Client: Which surface of the target does this binder cover? The target is a DUF5082 domain-containing protein from Lachnospiraceae, and the binder is a 94-residue minibinder.

Target sequence: MAKKNDRKEYNKLKKKKADNKKQQEQCQSEIDVLDEKIERLKAAYRKLDDAKEAIDDIKHNQRNMINSDLYQCMWTGSNAQECYDSCESGNLYTAYDGYVSNIDAAEDAINWEINTLKEKMNEKYGVLSGLVNAWDDLCTKIQNFFN

Starting binder sequence: SLSDDEIKIFEDLAEQIIRVLKNSGNSSEAYKALAEVFKDFLDKAEKVIEEFEDDLDENELARLSLLFSIAFAGGNPELRKKAIKELKKAIEKQ

This is the structural model for those sequences.
Amino acid sequence: MAKKNDRKEYNKLKKKKADNKKQQEQCQSEIDVLDEKIERLKAAYRKLDDAKEAIDDIKHNQRNMINSDLYQCMWTGSNAQECYDSCESGNLYTAYDGYVSNIDAAEDAINWEINTLKEKMNEKYGVLSGLVNAWDDLCTKIQNFFN
Amino acid sequence: SLSDDEIKIFEDLAEQIIRVLKNSGNSSEAYKALAEVFKDFLDKAEKVIEEFEDDLDENELARLSLLFSIAFAGGNPELRKKAIKELKKAIEKQ
């Protein structure tokens, strides 16, 4: 049979258990936010990588146009316009190299942020693990309280 | 670390590049349209750095400056050198 002071202590343990559950839910919510941000950044990375492949295809086409124009110059013996067009294709090829480098840099920035978010998420999992251990201890104390 | 709006800047960059490539009629049009996309991205990234300048410690500010400088440095090696120099200074103070 519980005494009056034993009932107060039992209720205190129950409150600590309820508070612990609230803290676990908050910690899990913070983990979920970090995970969502990681997935958004991964999706942006994949789109940038696809765009980079599309730009590499443009560069390949510009290189083929340069080679074709030079071949024509060798065989026909004419054409200031074809030499000009070959220079313009070379200028565009170089310009698209710059855009590939910019996409690489944006991808690097995304990877840095993903790693930062993963580190924060690992810290939150550590906090959650501590809360689960405290929960187990509280459950045992409550279960054994009247024994 | 980056807010939801700052992550959106990267999402929008990716989407805008793909849209330009789909909508441009030739390589010269695509090149010019992409220049505007990257300029807009750079302007937004500068605002992010300015907004955090007073709220970040030196290491976090240097890291963000390096990350954004790398994102824009495809044609500007002096900016890359400057960002690396500032990062080295921030690390040495630790």
């Amino acid at each position: 049979m519980a005494k009056k002071n034993d009932r107060k202590e039992y209720n205190k343990l129950k409150k600590k258990k309820a508070d612990n559950k609230k803290q676990q839910e908050q910690c899990q919510s913070e983990i979920d936010v970090l995970d969502e941000k990681i997935e958004r950044l991964k999706a942006a990375y994949r789109k940038l990588d696809d765009a980079k492949e599309a730009i590499d295809d443009i560069k390949h086409n510009q290189r083929n146009m340069i080679n074709s124009d030079l071949y024509q110059c060798m065989w026909t013996g004419s054409n200031a316009q074809e030499c000009y067009d070959s220079c313009e294709s070379g200028n565009l090829y170089t310009a698209y190299d710059g855009y590939v480098s910019n996409i690489d840099a944006a991808e690097d920035a995304i990877n840095w942020e993903i790693n930062t978010l993963k580190e924060k998420m690992n810290e939150k999992y550590g906090v959650l693990s501590g809360l689960v251990n405290a929960w187990d201890d509280l459950c045992t104390k409550i279960q054994n309280f009247f024994n | 670390s980056l807010s939801d709006d700052e992550i959106k800047i990267f999402e929008d960059l990716a989407e805008q590049i793909i849209r330009v490539l789909k909508n441009s009629g030739n390589s010269s049009e695509a090149y010019k349209a992409l220049a505007e996309v990257f300029k807009d991205f750079l302007d937004k990234a500068e605002k992010v750095i300015e907004e955090f300048e007073d709220d970040l410690d030196e290491n976090e500010l240097a890291r963000l400056s390096l990350l954004f400088s790398i994102a824009f440095a495809g044609g500007n090696p002096e900016l890359r050198k400057k960002a690396i120099k500032e990062l080295k200074k921030a690390i040495e103070k630790q």

Consultant: It covers a helical surface with two characters. One part is greasy and aromatic: Leu41, Leu48, Ile55, Tyr96, Tyr99, Ile103 and Ile110, with small alanines between them. The other is positively charged, with Lys37, Arg40, Lys47 and Lys120. The binder lays its first helix along much of this surface, adds its second helix over the tyrosines, and touches the target more lightly with its third. Everything here, structures and outcomes alike, is computed by a prediction model; no experiment backs any of it.

Client: The starting design is the first incumbent, then. Take Leu67→Asp, on the binder's third helix.

Consultant: Leu67 has no steady contact with the target. Even so, predicted binding is sharply reduced, and the incumbent stays. The model no longer settles on a confident placement, so Asp67 has no contacts to read. The likely problem is a charge where a greasy side chain sat, though the contacts alone don't explain so large an effect.

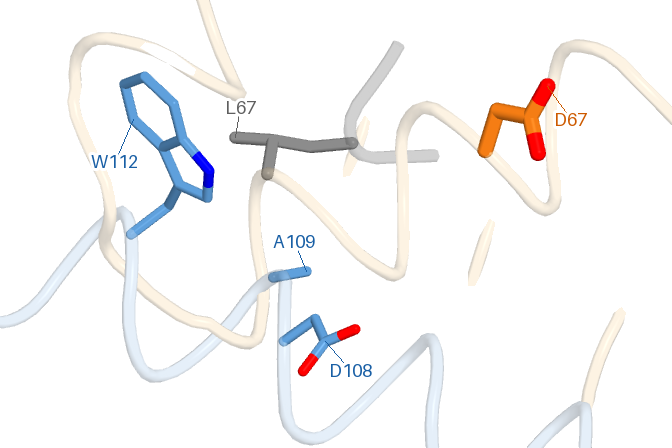
Binder mutation Leu67→Asp, old side chain gray and new one orange, with the target's Asp108, Ala109 and Trp112 in blue. Each close-up shows one of several predicted models, with close polar atoms joined by dashes; the description keeps to bonds found in a majority of the models.

Client: Next, a variant with three mutations: Glu11→Leu on the first helix, and Ser27→Glu and Phe38→Leu on the second.

Consultant: Glu11 lies against the target's Arg40 and forms a salt bridge with it. Ser27 hydrogen-bonds to Gln62, and its backbone bonds to Tyr96. Phe38 packs against Tyr99 and Asn102. Predicted binding falls sharply with all three changed, so the incumbent is kept. No reliable interface remains to inspect. Losing the negative charge opposite Arg40 is a plausible contributor, but the three effects can't be separated.

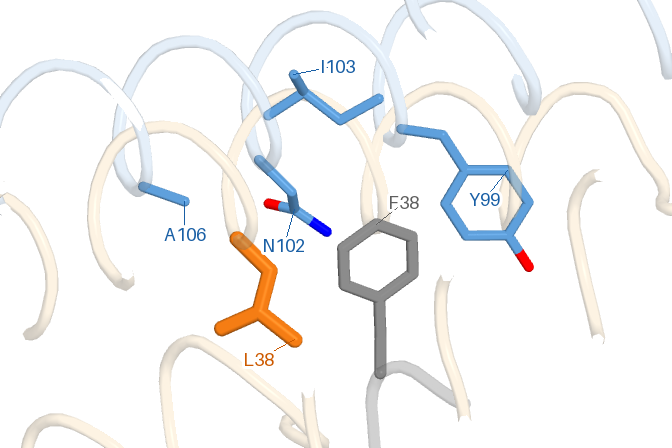
Binder mutation Phe38→Leu beside the target's Tyr99, Asn102, Ile103 and Ala106.

Client: What about Leu21→Gly on the first helix together with Ile70→Leu on the third?

Consultant: Leu21 packs on the target's Ile55, and Ile70 on its Ala105. Against the incumbent, predicted binding is greatly reduced, and the variant is dropped. Neither new residue has a dependable position in the model. Glycine removes the whole greasy side chain, while Ile70→Leu keeps a similar one, so Gly21 looks the likelier cause. That remains an inference, because the two are not tried apart.

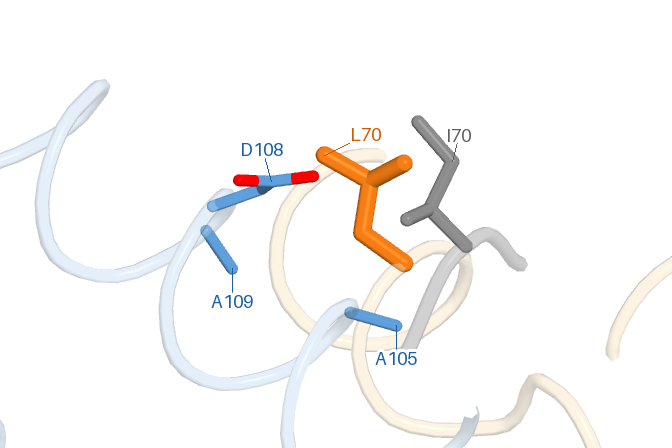
Binder mutation Ile70→Leu near the target's Ala105, Asp108 and Ala109.

Client: Now Lys8→His and Glu11→Asp, both on the first helix.

Consultant: Lys8 makes only slight contact with the target's Arg40; Glu11 holds the salt bridge to that same arginine. Predicted binding is reduced, though less drastically than in the variants so far, and the incumbent stands. Here the new contacts can be read: His8 gains a hydrogen bond to Arg40, while Asp11 loses the salt bridge and sits only lightly near Ala44 and Lys47. Aspartate carries the same charge on a shorter side chain, which may be too short here. The histidine's share is unknown.

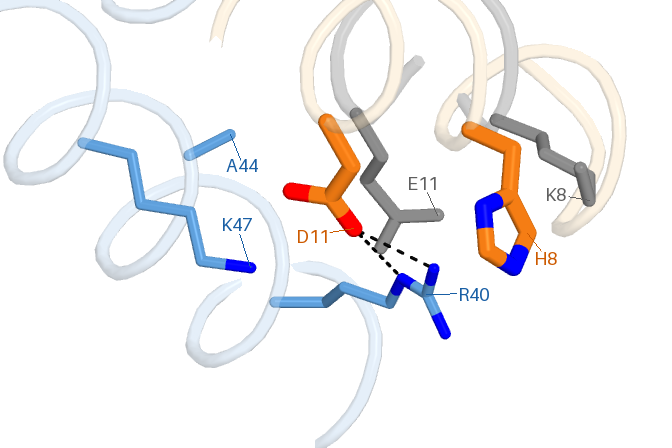
Binder mutations Glu11→Asp and Lys8→His near the target's Arg40, Ala44 and Lys47.

Client: Consider Leu34→Ser on the second helix with Arg63→Ile on the third.

Consultant: Leu34 packs between the target's Tyr96 and Tyr99. Arg63 only grazes Trp112 and Thr116. The pair leaves predicted binding far below the incumbent's, which carries on unchanged. The modelled complex loses its confident arrangement, so neither replacement shows a contact. Serine is small and polar, probably a poor substitute for leucine against two aromatic rings, but Arg63→Ile can't be cleared of blame.

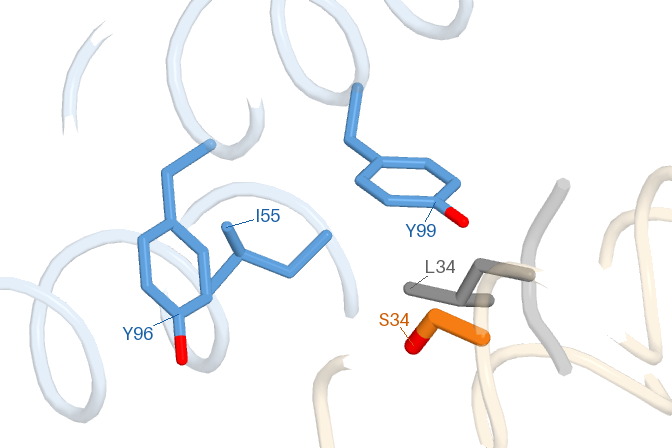
Binder mutation Leu34→Ser by the target's Ile55, Tyr96 and Tyr99.

Client: Then Ile17→Leu on the first helix and Tyr31→Pro on the second.

Consultant: Ile17 packs on the target's Ala51 and Ile103. Tyr31 packs on Leu92, Ala95, Tyr96 and Tyr99, with backbone hydrogen bonds to both tyrosines. Predicted binding is improved, and this variant becomes the incumbent with both mutations. Leu17 keeps the same two contacts. Pro31 keeps only packing on Tyr96 and the backbone bond to Tyr99. Nearby, Ala14 gains Ala44, Ile18 trades Lys47 for Ala51, and Ser27 loses its backbone bond to Tyr96. Contacts at position 31 shrink, so they don't explain the gain, and neither mutation can claim it.

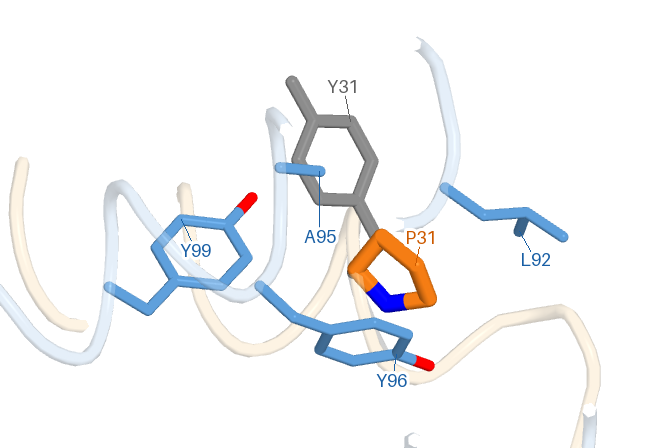
Binder mutation Tyr31→Pro with the target's Leu92, Ala95, Tyr96 and Tyr99.

Client: From that incumbent, three mutations: Ser3→Thr and Asp4→Ser near the start of the chain, and Pro31→Ala on the second helix.

Consultant: Ser3 lies loosely near the target's Lys37. Asp4 has a salt bridge and a backbone hydrogen bond to Arg40. Pro31 has the contacts just described. Predicted binding is improved again, and all three mutations carry forward. Thr3 changes little. Ser4 keeps the backbone bond and replaces the salt bridge with a hydrogen bond to Arg40. Ala31 packs on Tyr96 and has backbone bonds to both Tyr96 and Tyr99. Ser27 recovers its bonds to Gln62 and Tyr96 and now packs on Tyr96 too, while Ala14 loses Ala44. Alanine generally suits a helix better than proline, which may help, but the gain belongs to the set.

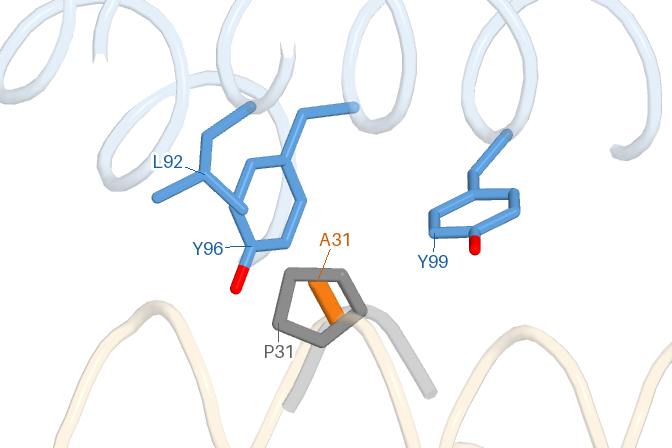
Binder mutation Pro31→Ala with the target's Leu92, Tyr96 and Tyr99.

Client: Next are Leu2→Lys in the opening loop and Ile7→Glu on the first helix.

Consultant: Leu2 packs on the target's Glu113, and its backbone hydrogen-bonds to Lys37 and Glu113. Ile7 packs on Lys37, Arg40 and Leu41. Predicted binding is reduced by a wide margin, so the incumbent keeps its place. Confidence in the complex is lost, and with it any view of the new side chains. Both mutations swap a greasy residue for a charged one, which is the probable difficulty. This variant doesn't say which matters more.

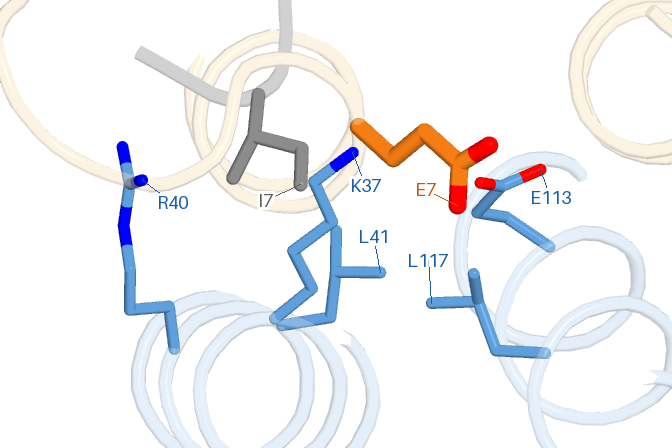
Binder mutation Ile7→Glu near the target's Lys37, Arg40, Leu41, Glu113 and Leu117.

Client: And Leu2→Lys by itself?

Consultant: The old contacts are the same: packing on the target's Glu113, plus backbone bonds to Lys37 and Glu113. Alone, the mutation still gives a large loss in predicted binding, and the incumbent remains. Again there is no trustworthy pose from which to read Lys2. So this change is enough to do the damage without Glu7, although Glu7's own effect stays open. An opposite charge near Glu113 evidently doesn't make up, in the model, for the lost greasy side chain.

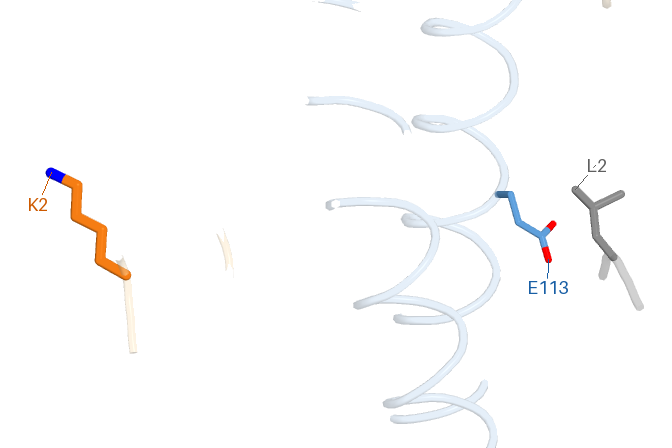
Binder mutation Leu2→Lys beside the target's Glu113.

Client: Leu13→Gln, a single mutation on the first helix.

Consultant: Leu13 packs on the target's Leu48, one greasy side chain against another. The variant's predicted binding is far lower than the incumbent's, and the mutation is not kept. The model gives Gln13 no settled place at the interface. Because nothing else changes, the loss can be assigned to this position. The likely reason is polarity: glutamine is a poor partner for leucine.

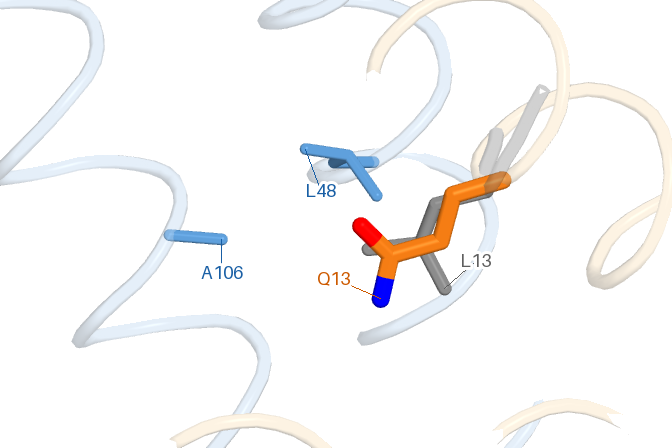
Binder mutation Leu13→Gln near the target's Leu48 and Ala106.

Client: Back to position 67 on the third helix, this time Leu67→Phe.

Consultant: Leu67 still has no steady contact with the target in the current incumbent. Predicted binding is improved, and Phe67 joins the incumbent. The new side chain makes no steady target contact either. The changes are around it: the binder's Phe41 now packs on Ala106, and Leu66 and Ile70 both pack on Ala109. A larger aromatic side chain may nudge its neighbors into better positions, an indirect effect. Taken with Leu67→Asp, also tried alone, this suggests that the position wants a greasy residue.

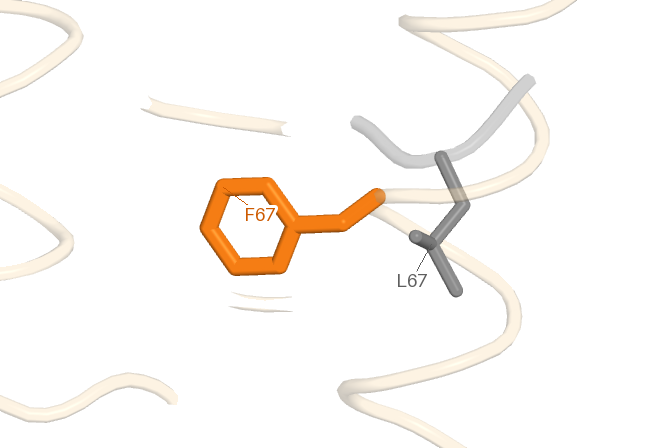
Binder mutation Leu67→Phe, with no target residue close enough to be drawn.

Client: Ser4→Asp and Ile7→Lys come together, both on the first helix.

Consultant: Ser4 has a side-chain and a backbone hydrogen bond to the target's Arg40. Ile7 packs on Lys37, Arg40 and Leu41. Predicted binding drops steeply, leaving the incumbent as it was. Neither Asp4 nor Lys7 has contacts that can be trusted. Asp4 is present in the starting design, which has a confident interface, so Lys7 is the stronger suspect: it brings a positive charge toward Lys37 and Arg40. The pair is not separated, however.

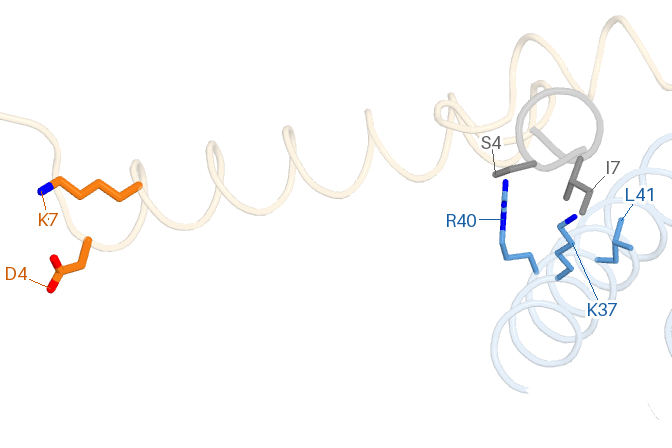
Binder mutations Ile7→Lys and Ser4→Asp near the target's Lys37, Arg40 and Leu41.

Client: How about Phe10→Met on the first helix with Ala30→Asn on the second?

Consultant: Phe10 packs on the target's Ala106, Ala109 and Ile110. Ala30 makes only marginal contact with Tyr96. Compared with the incumbent, predicted binding is severely reduced, and neither mutation is adopted. The interface can't be placed with confidence. Methionine is still greasy but lacks the aromatic ring, which may matter against this patch. Asn30 is larger and more polar than alanine and could equally contribute.

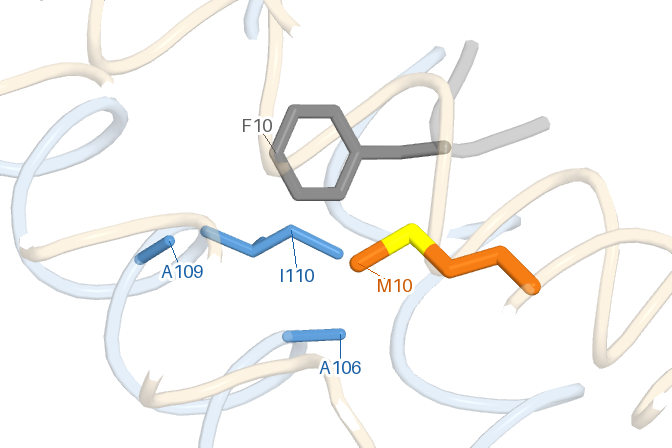
Binder mutation Phe10→Met by the target's Ala106, Ala109 and Ile110.

Client: Another triple: Ala14→Val and Leu17→Tyr on the first helix, with Arg80→Gln on the fourth.

Consultant: Ala14 packs on the target's Lys47 and Leu48, Leu17 on Ala51 and Ile103, and Arg80 has no steady contact. The result is a large reduction in predicted binding, and the incumbent is retained. No new contacts can be assigned. Val14 and Tyr17 are both bulkier than the residues they replace, so crowding is a fair guess, but nothing here isolates either one.

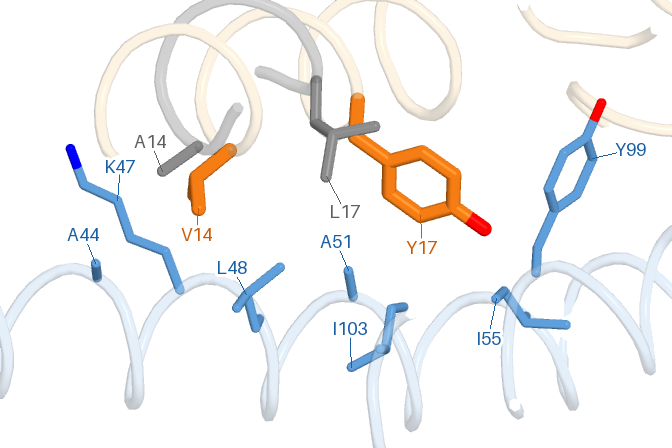
Binder mutations Leu17→Tyr and Ala14→Val near the target's Ala44, Lys47, Leu48, Ala51, Ile55, Tyr99 and Ile103.

Client: Glu11→Leu and Phe38→Leu return, now with Asn59→Ala on the third helix.

Consultant: Glu11 still pairs with the target's Arg40. Phe38 packs on Tyr99, Asn102 and, in this incumbent, Ile103. Asn59 has no steady contact. Predicted binding is once more far below the incumbent's, so nothing carries over. The model offers no firm pose for the new residues. The earlier variant with Leu11 and Leu38 also had Glu27; this one fares badly without it. Losing the charge opposite Arg40 may again play a part, but Leu11 and Leu38 are still not told apart.

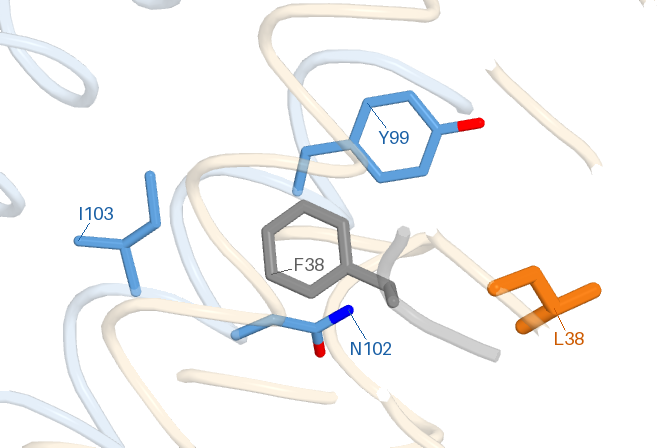
Binder mutation Phe38→Leu with the target's Tyr99, Asn102 and Ile103.

Client: Glu15→Asp, alone on the first helix.

Consultant: Glu15 forms a salt bridge with the target's Lys47. Predicted binding is essentially unchanged, so the incumbent keeps Glu15. Asp15 makes the same salt bridge, while the binder's Phe41 loses its packing on Ala106. The retained negative charge probably accounts for the tolerance; the shorter side chain appears long enough here.

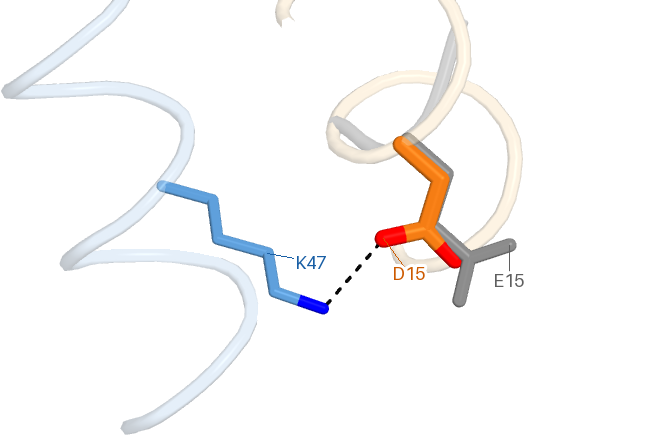
Binder mutation Glu15→Asp beside the target's Lys47.

Client: Leu13→Asp on the first helix, paired with Arg80→Gly on the fourth?

Consultant: Leu13 packs on the target's Leu48, and Arg80 has no steady target contact. Predicted binding is heavily reduced, and the incumbent goes on unaltered. The variant has no confident interface to describe. A charge facing Leu48 is the probable fault, in keeping with the result for Leu13→Gln alone, though Gly80 could add to the loss.

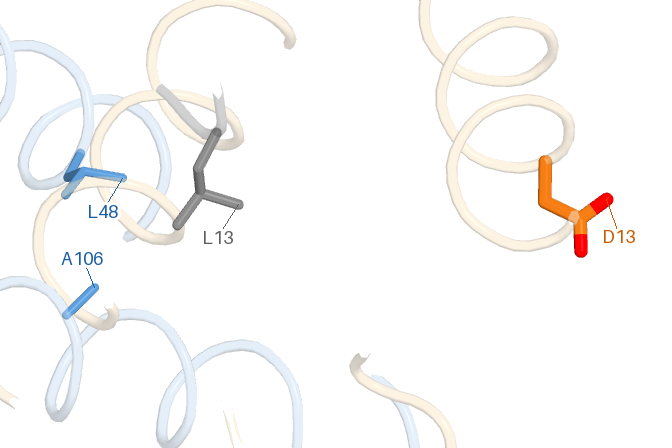
Binder mutation Leu13→Asp near the target's Leu48 and Ala106.

Client: Now Thr3→Ser in the loop, with Ile7→Arg and Glu11→Leu on the first helix.

Consultant: Thr3 sits loosely by the target's Lys37. Ile7 packs on Lys37, Arg40 and Leu41, and Glu11 has its salt bridge to Arg40. Predicted binding is sharply reduced, and the incumbent is not replaced. None of the three new residues can be placed reliably. Together, Arg7 and Leu11 add a positive charge and remove a negative one beside a positive patch, a likely source of trouble. Ser3 is present in the starting design, so it seems a weaker suspect.

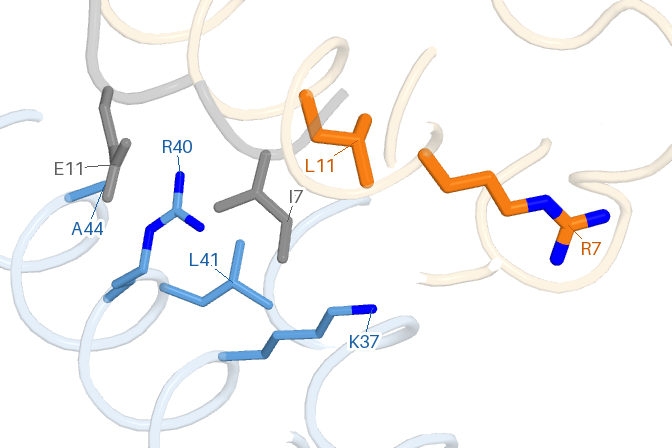
Binder mutations Ile7→Arg and Glu11→Leu near the target's Lys37, Arg40, Leu41 and Ala44.

Client: Which design stands as the overall best, and how does it differ from the start?

Consultant: It is the incumbent that gained Phe67. It differs from the starting design by Ser3→Thr, Asp4→Ser, Ile17→Leu, Tyr31→Ala and Leu67→Phe, and its predicted binding is much improved over the start.

Final binder sequence: SLTSDEIKIFEDLAEQLIRVLKNSGNSSEAAKALAEVFKDFLDKAEKVIEEFEDDLDENELARLSLFFSIAFAGGNPELRKKAIKELKKAIEKQ

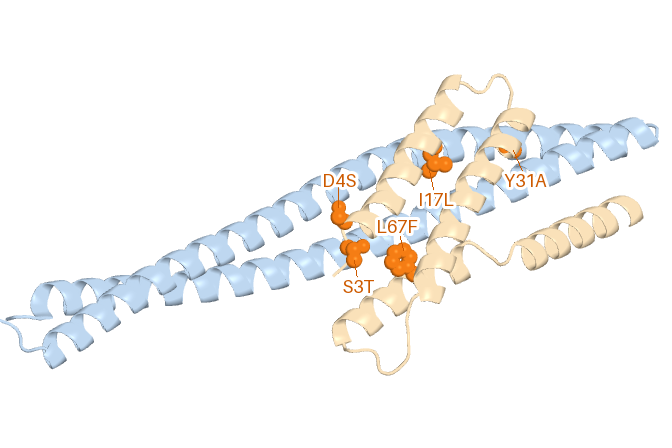
The whole final complex, target pale blue and binder pale orange, with the side chains that differ from the start shown as orange spheres.

Client: What, then, does this target want from a binder?

Consultant: The predictions favor a greasy stripe along the first helix and the loop before it. Leu2 and Leu13 have the clearest support, since a polar or charged replacement at either is enough by itself to undo the predicted interface. Ile7 probably belongs with them: Glu, Lys and Arg all appear there in failing variants, but always with other mutations. Phe10 and Leu21 look worth keeping on similar, unseparated evidence. Position 17 accepts Ile or Leu, while Tyr appears only in a failing combination.

Beside that stripe, the positive patch favors acids. Glu11 faces Arg40, and every variant that changes it does worse, though never alone. Glu15 faces Lys47, and Asp serves about equally well there. Position 4 appears as both Asp and Ser in confident designs, so a salt bridge to Arg40 doesn't seem essential at that point.

Over Tyr96 and Tyr99, the predictions favor Leu34 and Phe38 as greasy contacts, with small residues nearby: Ser27, Ala30 and Ala31. The best design has alanine at 31, where the start has tyrosine, but that change arrives in company. On the third helix, position 67 favors Phe over Leu and rejects Asp, each tested alone, even though it has no steady contact with the target.

What to avoid, then, is polar or charged side chains in the greasy stripe, extra positive charge near Lys37 and Arg40, and loss of the acid at position 11. Bulk at 14 and 17 calls for caution, since it is tried only in combination.